Target, an HK97 gp10 family phage protein from Clostridium: MFLLKSVVILMVNEFEAEINRVMQAGLQAMQESMLMIEADTKLLCPVDTGTLKRSYTSDATISGDNIIGTVGTNVEYAPFVDWKQPHLTAAVDQNQESIKRKIESTLEQR

Starting minibinder: EEEFEDLLTKRFKVLTSSGRPLYFVVRFSVSEDGSSLRIELSRTDENDEVIEDIFVMDLDKED

Modelled complex:
């Protein structure tokens, strides 16, 4: 027999609170992660590019089905500096495992 | 007995102005009888192809 559409709707409602909790906790985890990457990026950024260092910003937002974290700069020469003296790339690499753990922990209950 | 019906998918995206992005996918699915929610976390590429299966958890309704 079919599971009726009304039964599926009831199942969604029963788990909706848990899904919403995961998304809100996930947003917070992403916010924390982006701030950590931003901080490490600025710490590793070459000193003689003070304008570049100050230009790095981060953000985290929910957009539909996506939790989107961004870290970066609009300074056009930044990718060349990052290639020559890694700072943003290095910060992401350094934090990859921590980000994974933060997302994992938002999904786990006590 | 292990049949789960896909409910929805959520994505975590780390995007940067230089360097490589990171993608994670969280899949939510529900058992046929509606008693269990399955949550699966994977790291993926930009096309949702799984690079690493991280974990699976089932939440059951309590008595």
């Amino acid at each position: 027999m079919f599971l009726l559409k009304s039964v599926v709707i009831l199942m969604v409602n029963e788990f909706e609170a848990e899904i919403n909790r995961v998304m809100q906790a996930g947003l917070q985890a992403m916010q924390e992660s982006m701030l950590m990457i931003e901080a490490d990026t600025k710490l590793l950024c070459p000193v003689d590019t003070g304008t570049l260092k100050r230009s790095y910003t981060s953000d985290a937002t929910i957009s539909g089905d996506n939790i989107i974290g961004t870290v970066g700069t609009n300074v056009e020469y930044a990718p060349f500096v990052d290639w020559k003296q890694p700072h943003l790339t290095a910060a992401v690499d350094q934090n990859q495992e921590s980000i994974k753990r933060k997302i994992e922990s938002t999904l786990e209950q006590r | 007995e292990e049949e789960f019906e896909d409910l929805l998918t959520k994505r975590f995206k780390v995007l940067t102005s230089s360097g490589r992005p990171l993608y994670f996918v969280v899949r939510f699915s529900v058992s046929e009888d509606g008693s269990s929610l399955r949550i699966e976390l994977s790291r993926t590429d930009e096309n949702d192809e799984v690079i690493e299966d991280i974990f699976v958890m089932d939440l059951d309704k309590e008595d």

All structures and binding outcomes here are computed predictions, not measurements.

## Round 1

Would binding suffer if the binder changed L to F at position 7, R to A at 11 and D to I at 33? R11 forms backbone hydrogen bonds with target D65 and I67, while L7 and D33 graze target I19 and M11, respectively.

Prediction: Yes, severely. No reliable complex emerges, so contacts cannot explain the loss. The starting design remains the parent sequence.

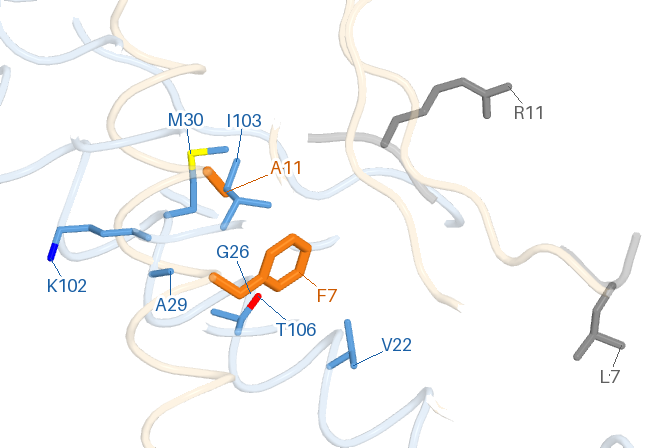
R to A at 11 and L to F at 7, overlaid on the parent's pose near target V22, M30 and I103, with old side chains gray, new ones orange and target residues blue. Throughout, dashed lines are the polar contacts of just the one model drawn; the text follows the consensus of the predictions, so the two can differ.

## Round 2

Is affinity gained with L to M at positions 7 and 15, F to M at 12 and E to K at 52? L7 grazes target I19, L15 bonds to the target's backbone, F12 rests against target G26, M30, I67 and I103, and E52 pairs with target K100.

Prediction: No, affinity falls. Binder M7 reaches target V8 and V12, and both other methionines keep the old contacts. However, the salt bridge disappears and binder F24 and V26 lose contacts, which may explain the decline.

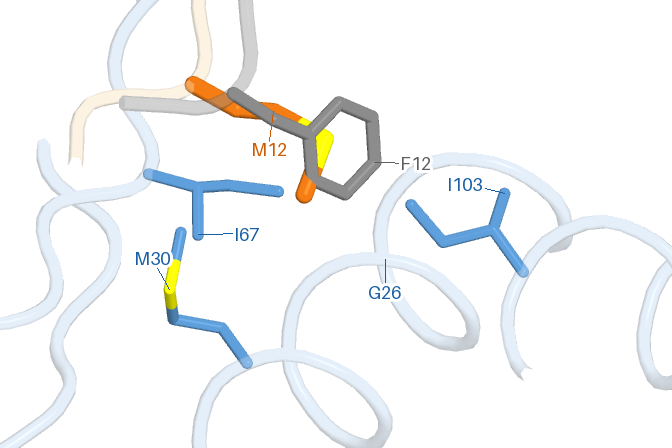
F to M at 12, beside target G26, M30, I67 and I103.

## Round 3

Do K to F at position 10, R to L at 11, V to L at 14 and T to V at 16 make a stronger binder? These first-strand residues engage target M23 and D65, the D65 and I67 backbone, M30 and M34, and L88, respectively.

Prediction: No, a far weaker one. The binder sits differently and all four positions lose contact, suggesting that this strand anchors the pose.

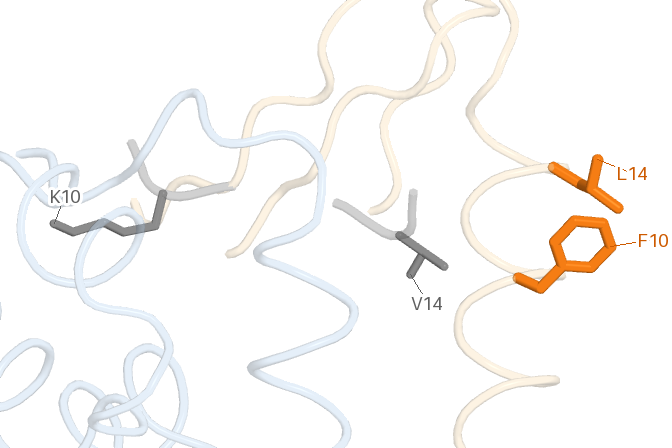
K to F at 10 and V to L at 14, with the old binder overlaid on the new pose and no target residue close enough to draw.

## Round 4

Would L to V at position 8, S to Y at 31 and L to I at 37 improve the binder? L8 touches target I19, L37 touches target F15, and S31 has no stable partner.

Prediction: Probably not; it looks unchanged. Binder I37 still meets target F15, though V8 loosens and V30 loses contact. These similar hydrophobic replacements seem tolerable, and Y31 finds no partner.

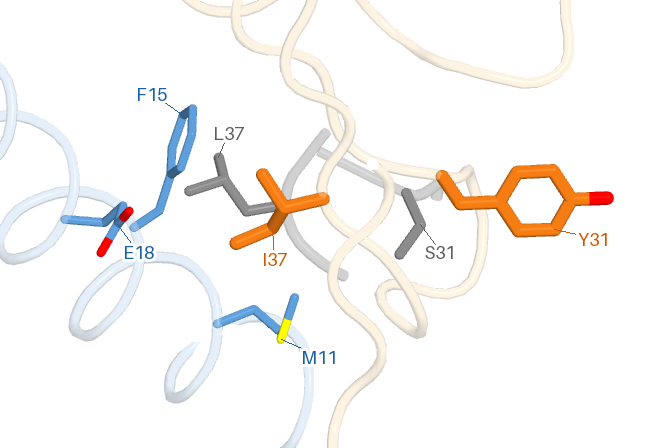
L to I at 37 and S to Y at 31, with target M11, F15 and E18.

## Round 5

With R to N at position 11, T to I at 16 and S to W at 31, does the variant bind less well? R11 bonds to the target's backbone, T16 touches target L88, and S31 is free.

Prediction: Yes, less well. Yet N11 adds a hydrogen bond to target N66, I16 adds target V92, and W31 brushes target M11. These contacts do not explain the decline.

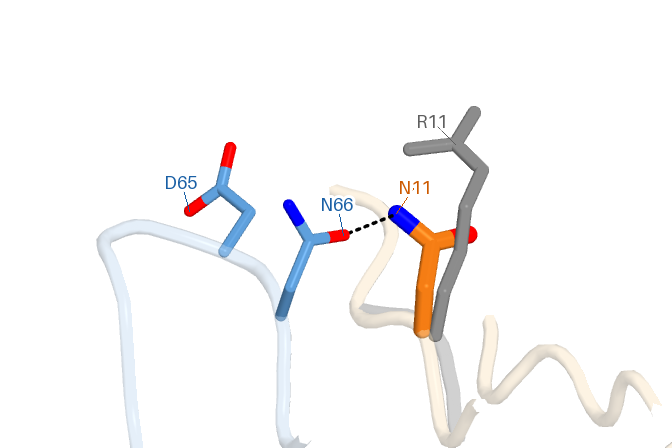
R to N at 11, beside target D65 and N66.

## Round 6

Do R to V at position 11, F to M at 12, S to T at 18 and D to T at 33 undermine the parent sequence? R11 bonds to the target's backbone, F12 lies against target M30 and its neighbors, S18 hydrogen-bonds to target D82, and D33 grazes target M11.

Prediction: Yes, badly. No dependable pose is found, and no single mutation can be blamed.

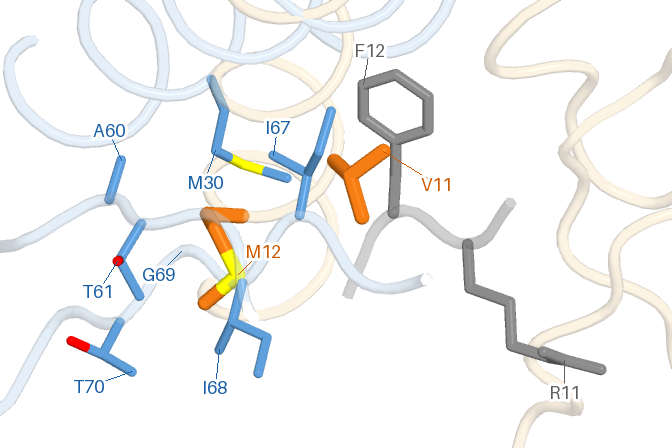
F to M at 12 and R to V at 11, overlaid on the parent's pose near target M30, I67 and I68.

## Round 7

Would binding suffer with K to I at position 10, S to E at 36 and M to N at 57? K10 touches target M23 and forms a salt bridge with target D65. S36 grazes target F15, and M57 touches target E108.

Prediction: No, it improves, and this becomes the parent sequence. I10 lies against target M23 and I67, while E36 and N57 make only light contact. Hydrophobic packing plausibly outweighs the lost salt bridge, though no mutation is tested alone.

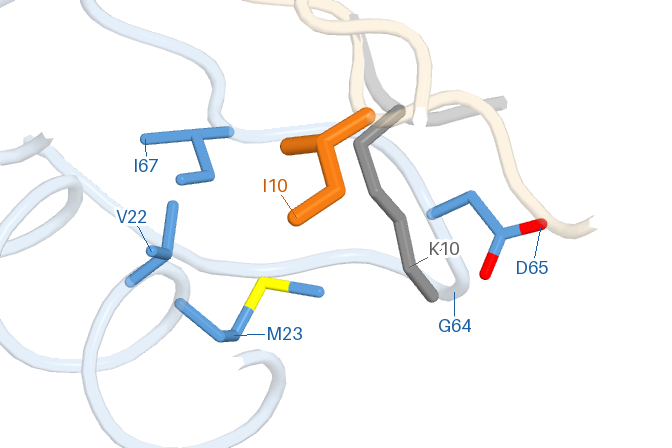
K to I at 10, with target M23, D65 and I67.

## Round 8

Is affinity gained with K to R at position 13, L to Q at 15, F to L at 24 and N to I at 57? K13 and L15 bond to the target's backbone, F24 spans target I99, K100 and I103, and N57 grazes target L107.

Prediction: No, it drops. The backbone bonds survive, but I57 loses contact and L24 keeps only target K100. Leucine may be too small to replace the ring.

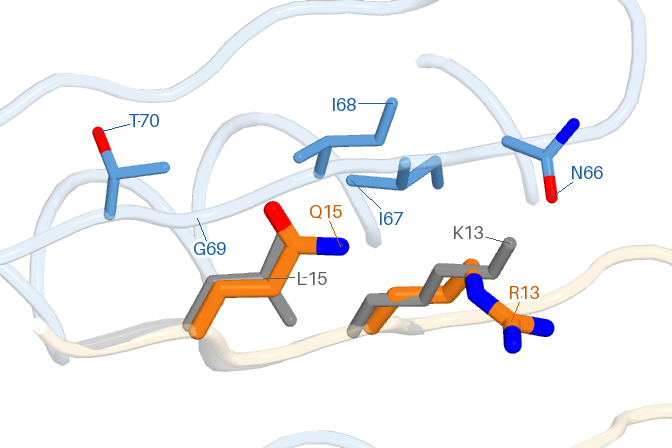
K to R at 13 and L to Q at 15, along target N66 to T70.

## Round 9

Do F to L at position 12, S to E at 17 and L to G at 41 strengthen binding? F12 reaches target G26, M30, I67 and I103, S17 bonds to target V71 and T73, and L41 covers target I103, E104 and L107.

Prediction: No, they weaken it. L12 misses target G26, E17 loses serine's hydrogen bonds, and G41 has no side chain to pack with. Any of these could contribute.

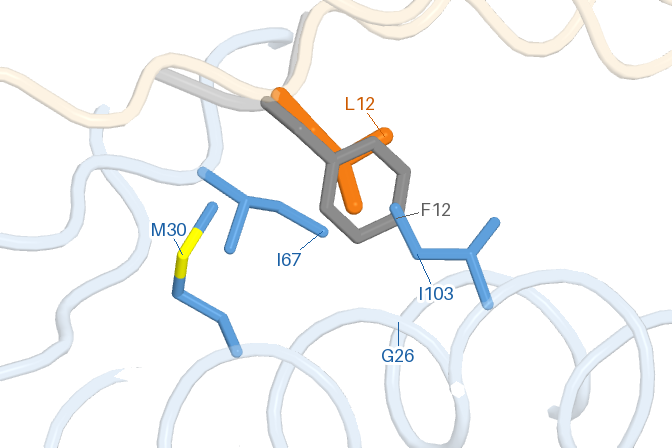
F to L at 12, with target G26, M30, I67 and I103.

## Round 10

Would R to K at positions 11 and 43, F to L at 28 and I to L at 54 help? R11 bonds to the target's backbone, R43 grazes target Q96, F28 touches target I19 and V22, and I54 touches target K100.

Prediction: Probably not; it looks worse. K11 and L54 retain their contacts and K43 hydrogen-bonds to target Q96, but L28 only skims target I19. Reduced hydrophobic coverage is a likely cost.

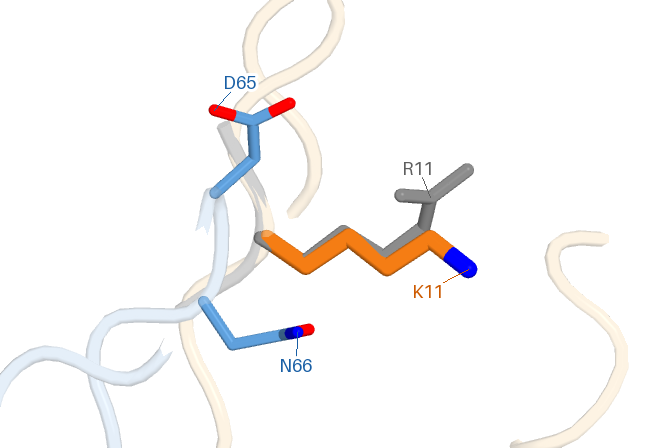
R to K at 11, beside target D65 and N66.

## Round 11

Is binding poorer with F to W at position 12, K to R at 13, S to I at 17 and F to E at 24? Both phenylalanines touch target I103 and its surroundings, while K13 and S17 bond to the target's backbone.

Prediction: Yes, far poorer, with no credible pose. Tryptophan may crowd its site, and glutamate may be ill suited to a largely hydrophobic patch.

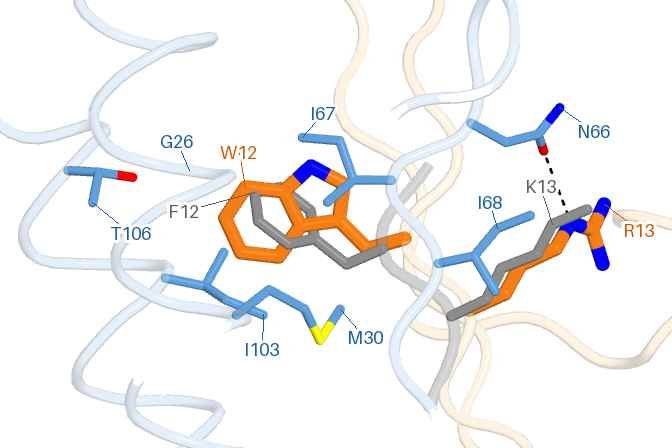
F to W at 12 and K to R at 13, with target G26, M30, I67 and I103.

## Round 12

Do S to N at position 18, G to S at 19, G to K at 34 and D to G at 60 undermine binding? S18 touches target P79 and bonds to target D82. G19 and G34 graze target T89 and F15, respectively, and D60 is free.

Prediction: No, the variant keeps pace, and the parent stays. N18 preserves the bond to target D82, as a small polar residue can, and the others make little or no contact.

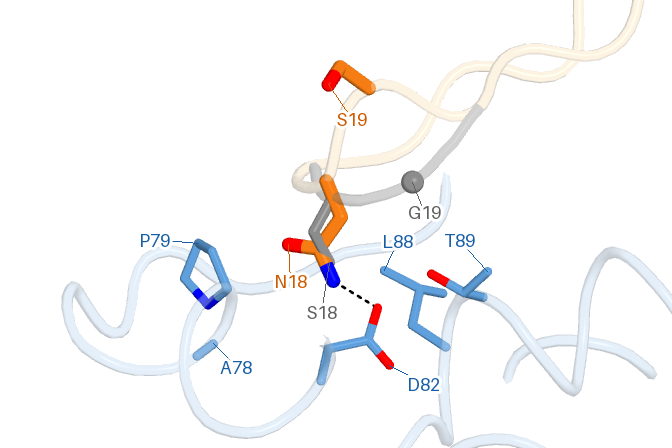
S to N at 18 and G to S at 19, near target P79, D82 and T89.

## Round 13

Would binding suffer with L to V at position 7, T to I at 9 and R to K at 20? In this parent, L7 touches target V12 and I19, T9 grazes target D65, and R20 forms a salt bridge with target D93.

Prediction: Yes, it would. I9 changes little, but V7 and K20 lose their partners, perhaps because both are shorter.

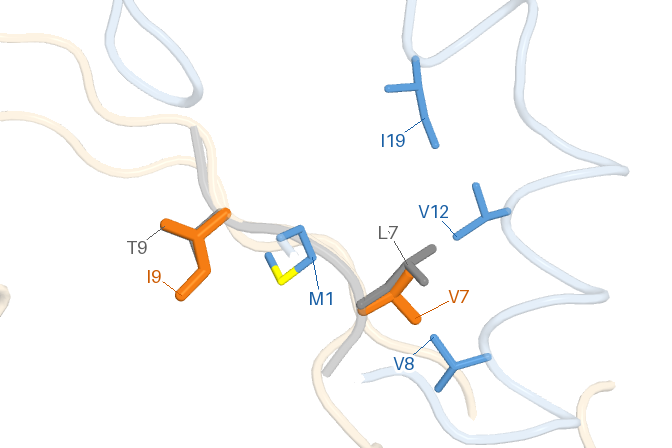
L to V at 7 and T to I at 9, with target V8, V12 and I19.

## Round 14

Is affinity gained with E to T at position 36, L to M at 37, F to E at 55 and D to N at 63? E36 grazes target F15, L37 rests against it, F55 touches target E104 and L107, and D63 is free.

Prediction: Yes, it improves, giving a new parent sequence. Flexible M37 reaches target F15, E18 and I19, and binder N57 bonds to the backbone of target L107. These gains may offset placing E55 near the like charges of target E104 and E108.

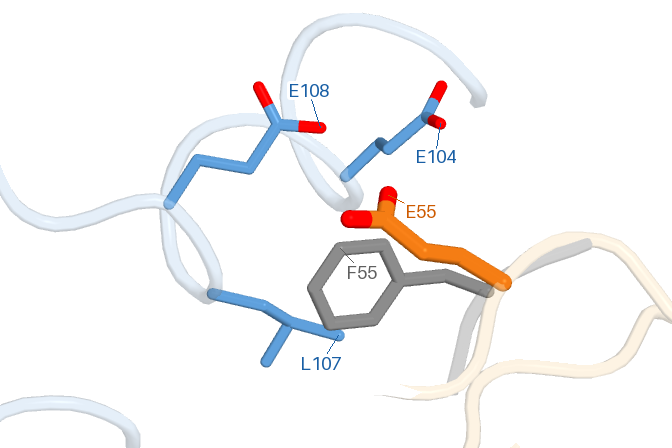
F to E at 55, beside target E104, L107 and E108.

## Round 15

Do L to K at position 8, R to N at 11 and E to L at 55 make a stronger binder? L8 grazes target I19 and D65, R11 bonds to the target's backbone, and E55 sits against target E104.

Prediction: No, it binds about as well, and the parent stays. K8 pairs with target D65, N11 bonds to target N66, and L55 meets target L107. Losing binder N57's hydrogen bond may cancel these gains.

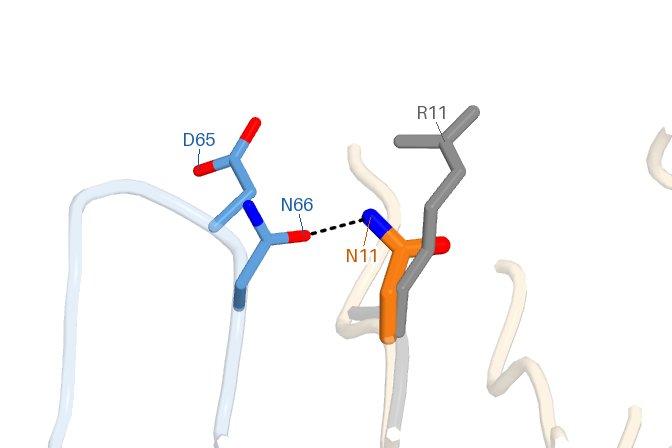
R to N at 11, with target D65 and N66.

## Round 16

Would T to R at position 9, V to Q at 14, S to M at 18 and M to F at 37 improve the binder? These residues meet target D65, M30 and M34, P79 and D82, and the patch around F15, respectively.

Prediction: Probably not; it looks much worse. The pose shifts, F37 lands on target K100, and the others lose contact. As in round 3, a larger residue at 14 may fit poorly.

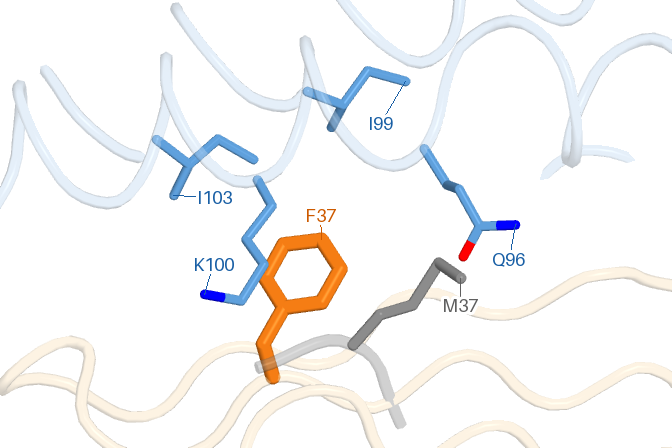
M to F at 37, with the old binder overlaid on the new pose near target Q96, I99, K100 and I103.

## Round 17

Is binding poorer with L to K at position 8 and S to Q at 17 and 35? L8 grazes target I19 and D65, S17 bonds to target V71 and T73, and S35 grazes target F15.

Prediction: No, it is about as good, and the parent stays. K8 pairs with target D65 and Q17 keeps serine's bonds. Binder L15 loses its bond to target V71, so gains and losses may balance.

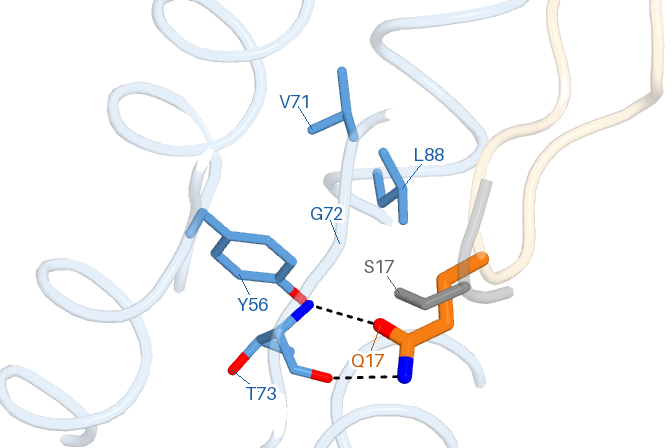
S to Q at 17, with target V71, G72 and T73.

## What the predictions favor

The best design comes from round 14 and is predicted to bind better than the start: EEEFEDLLTIRFKVLTSSGRPLYFVVRFSVSEDGSTMRIELSRTDENDEVIEDIEVNDLDKEN

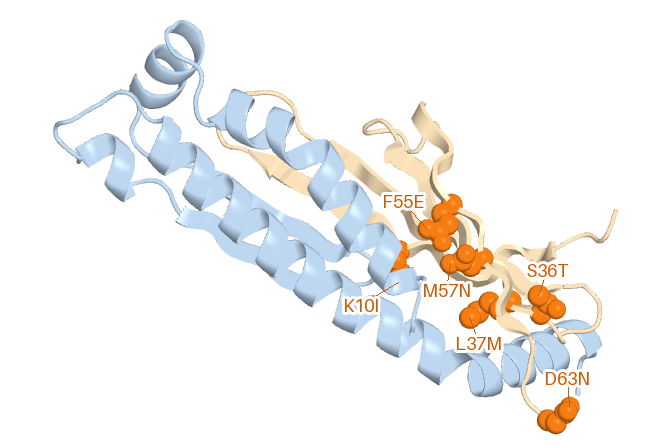
The final complex, with the target pale blue, the binder pale orange and side chains that differ from the start as orange spheres.

The predictions favor a binder strand whose positions 11, 13, 15 and 17 hydrogen-bond to the target's backbone from D65 to T73. Alongside these bonds, I10, F12 and compact V14 cover target M23, I67, M30 and M34. Binder F24, V26, I39 and L41 supply hydrophobic cover along target I99 to L107, while F28 and M37 do so along target F15 to V22.

Among the polar contacts, the models support serine or asparagine at 18 for target D82, an acid at 52 for target K100, and arginine at 20 for target D93. Added salt bridges or hydrogen bonds do not guarantee a gain.

The patterns to avoid are replacing F12, enlarging V14, shrinking F24, F28 or L41, and putting alanine, valine or leucine at 11. Each appears only in variants predicted to be worse, but always alongside other mutations, so its individual cost remains an inference.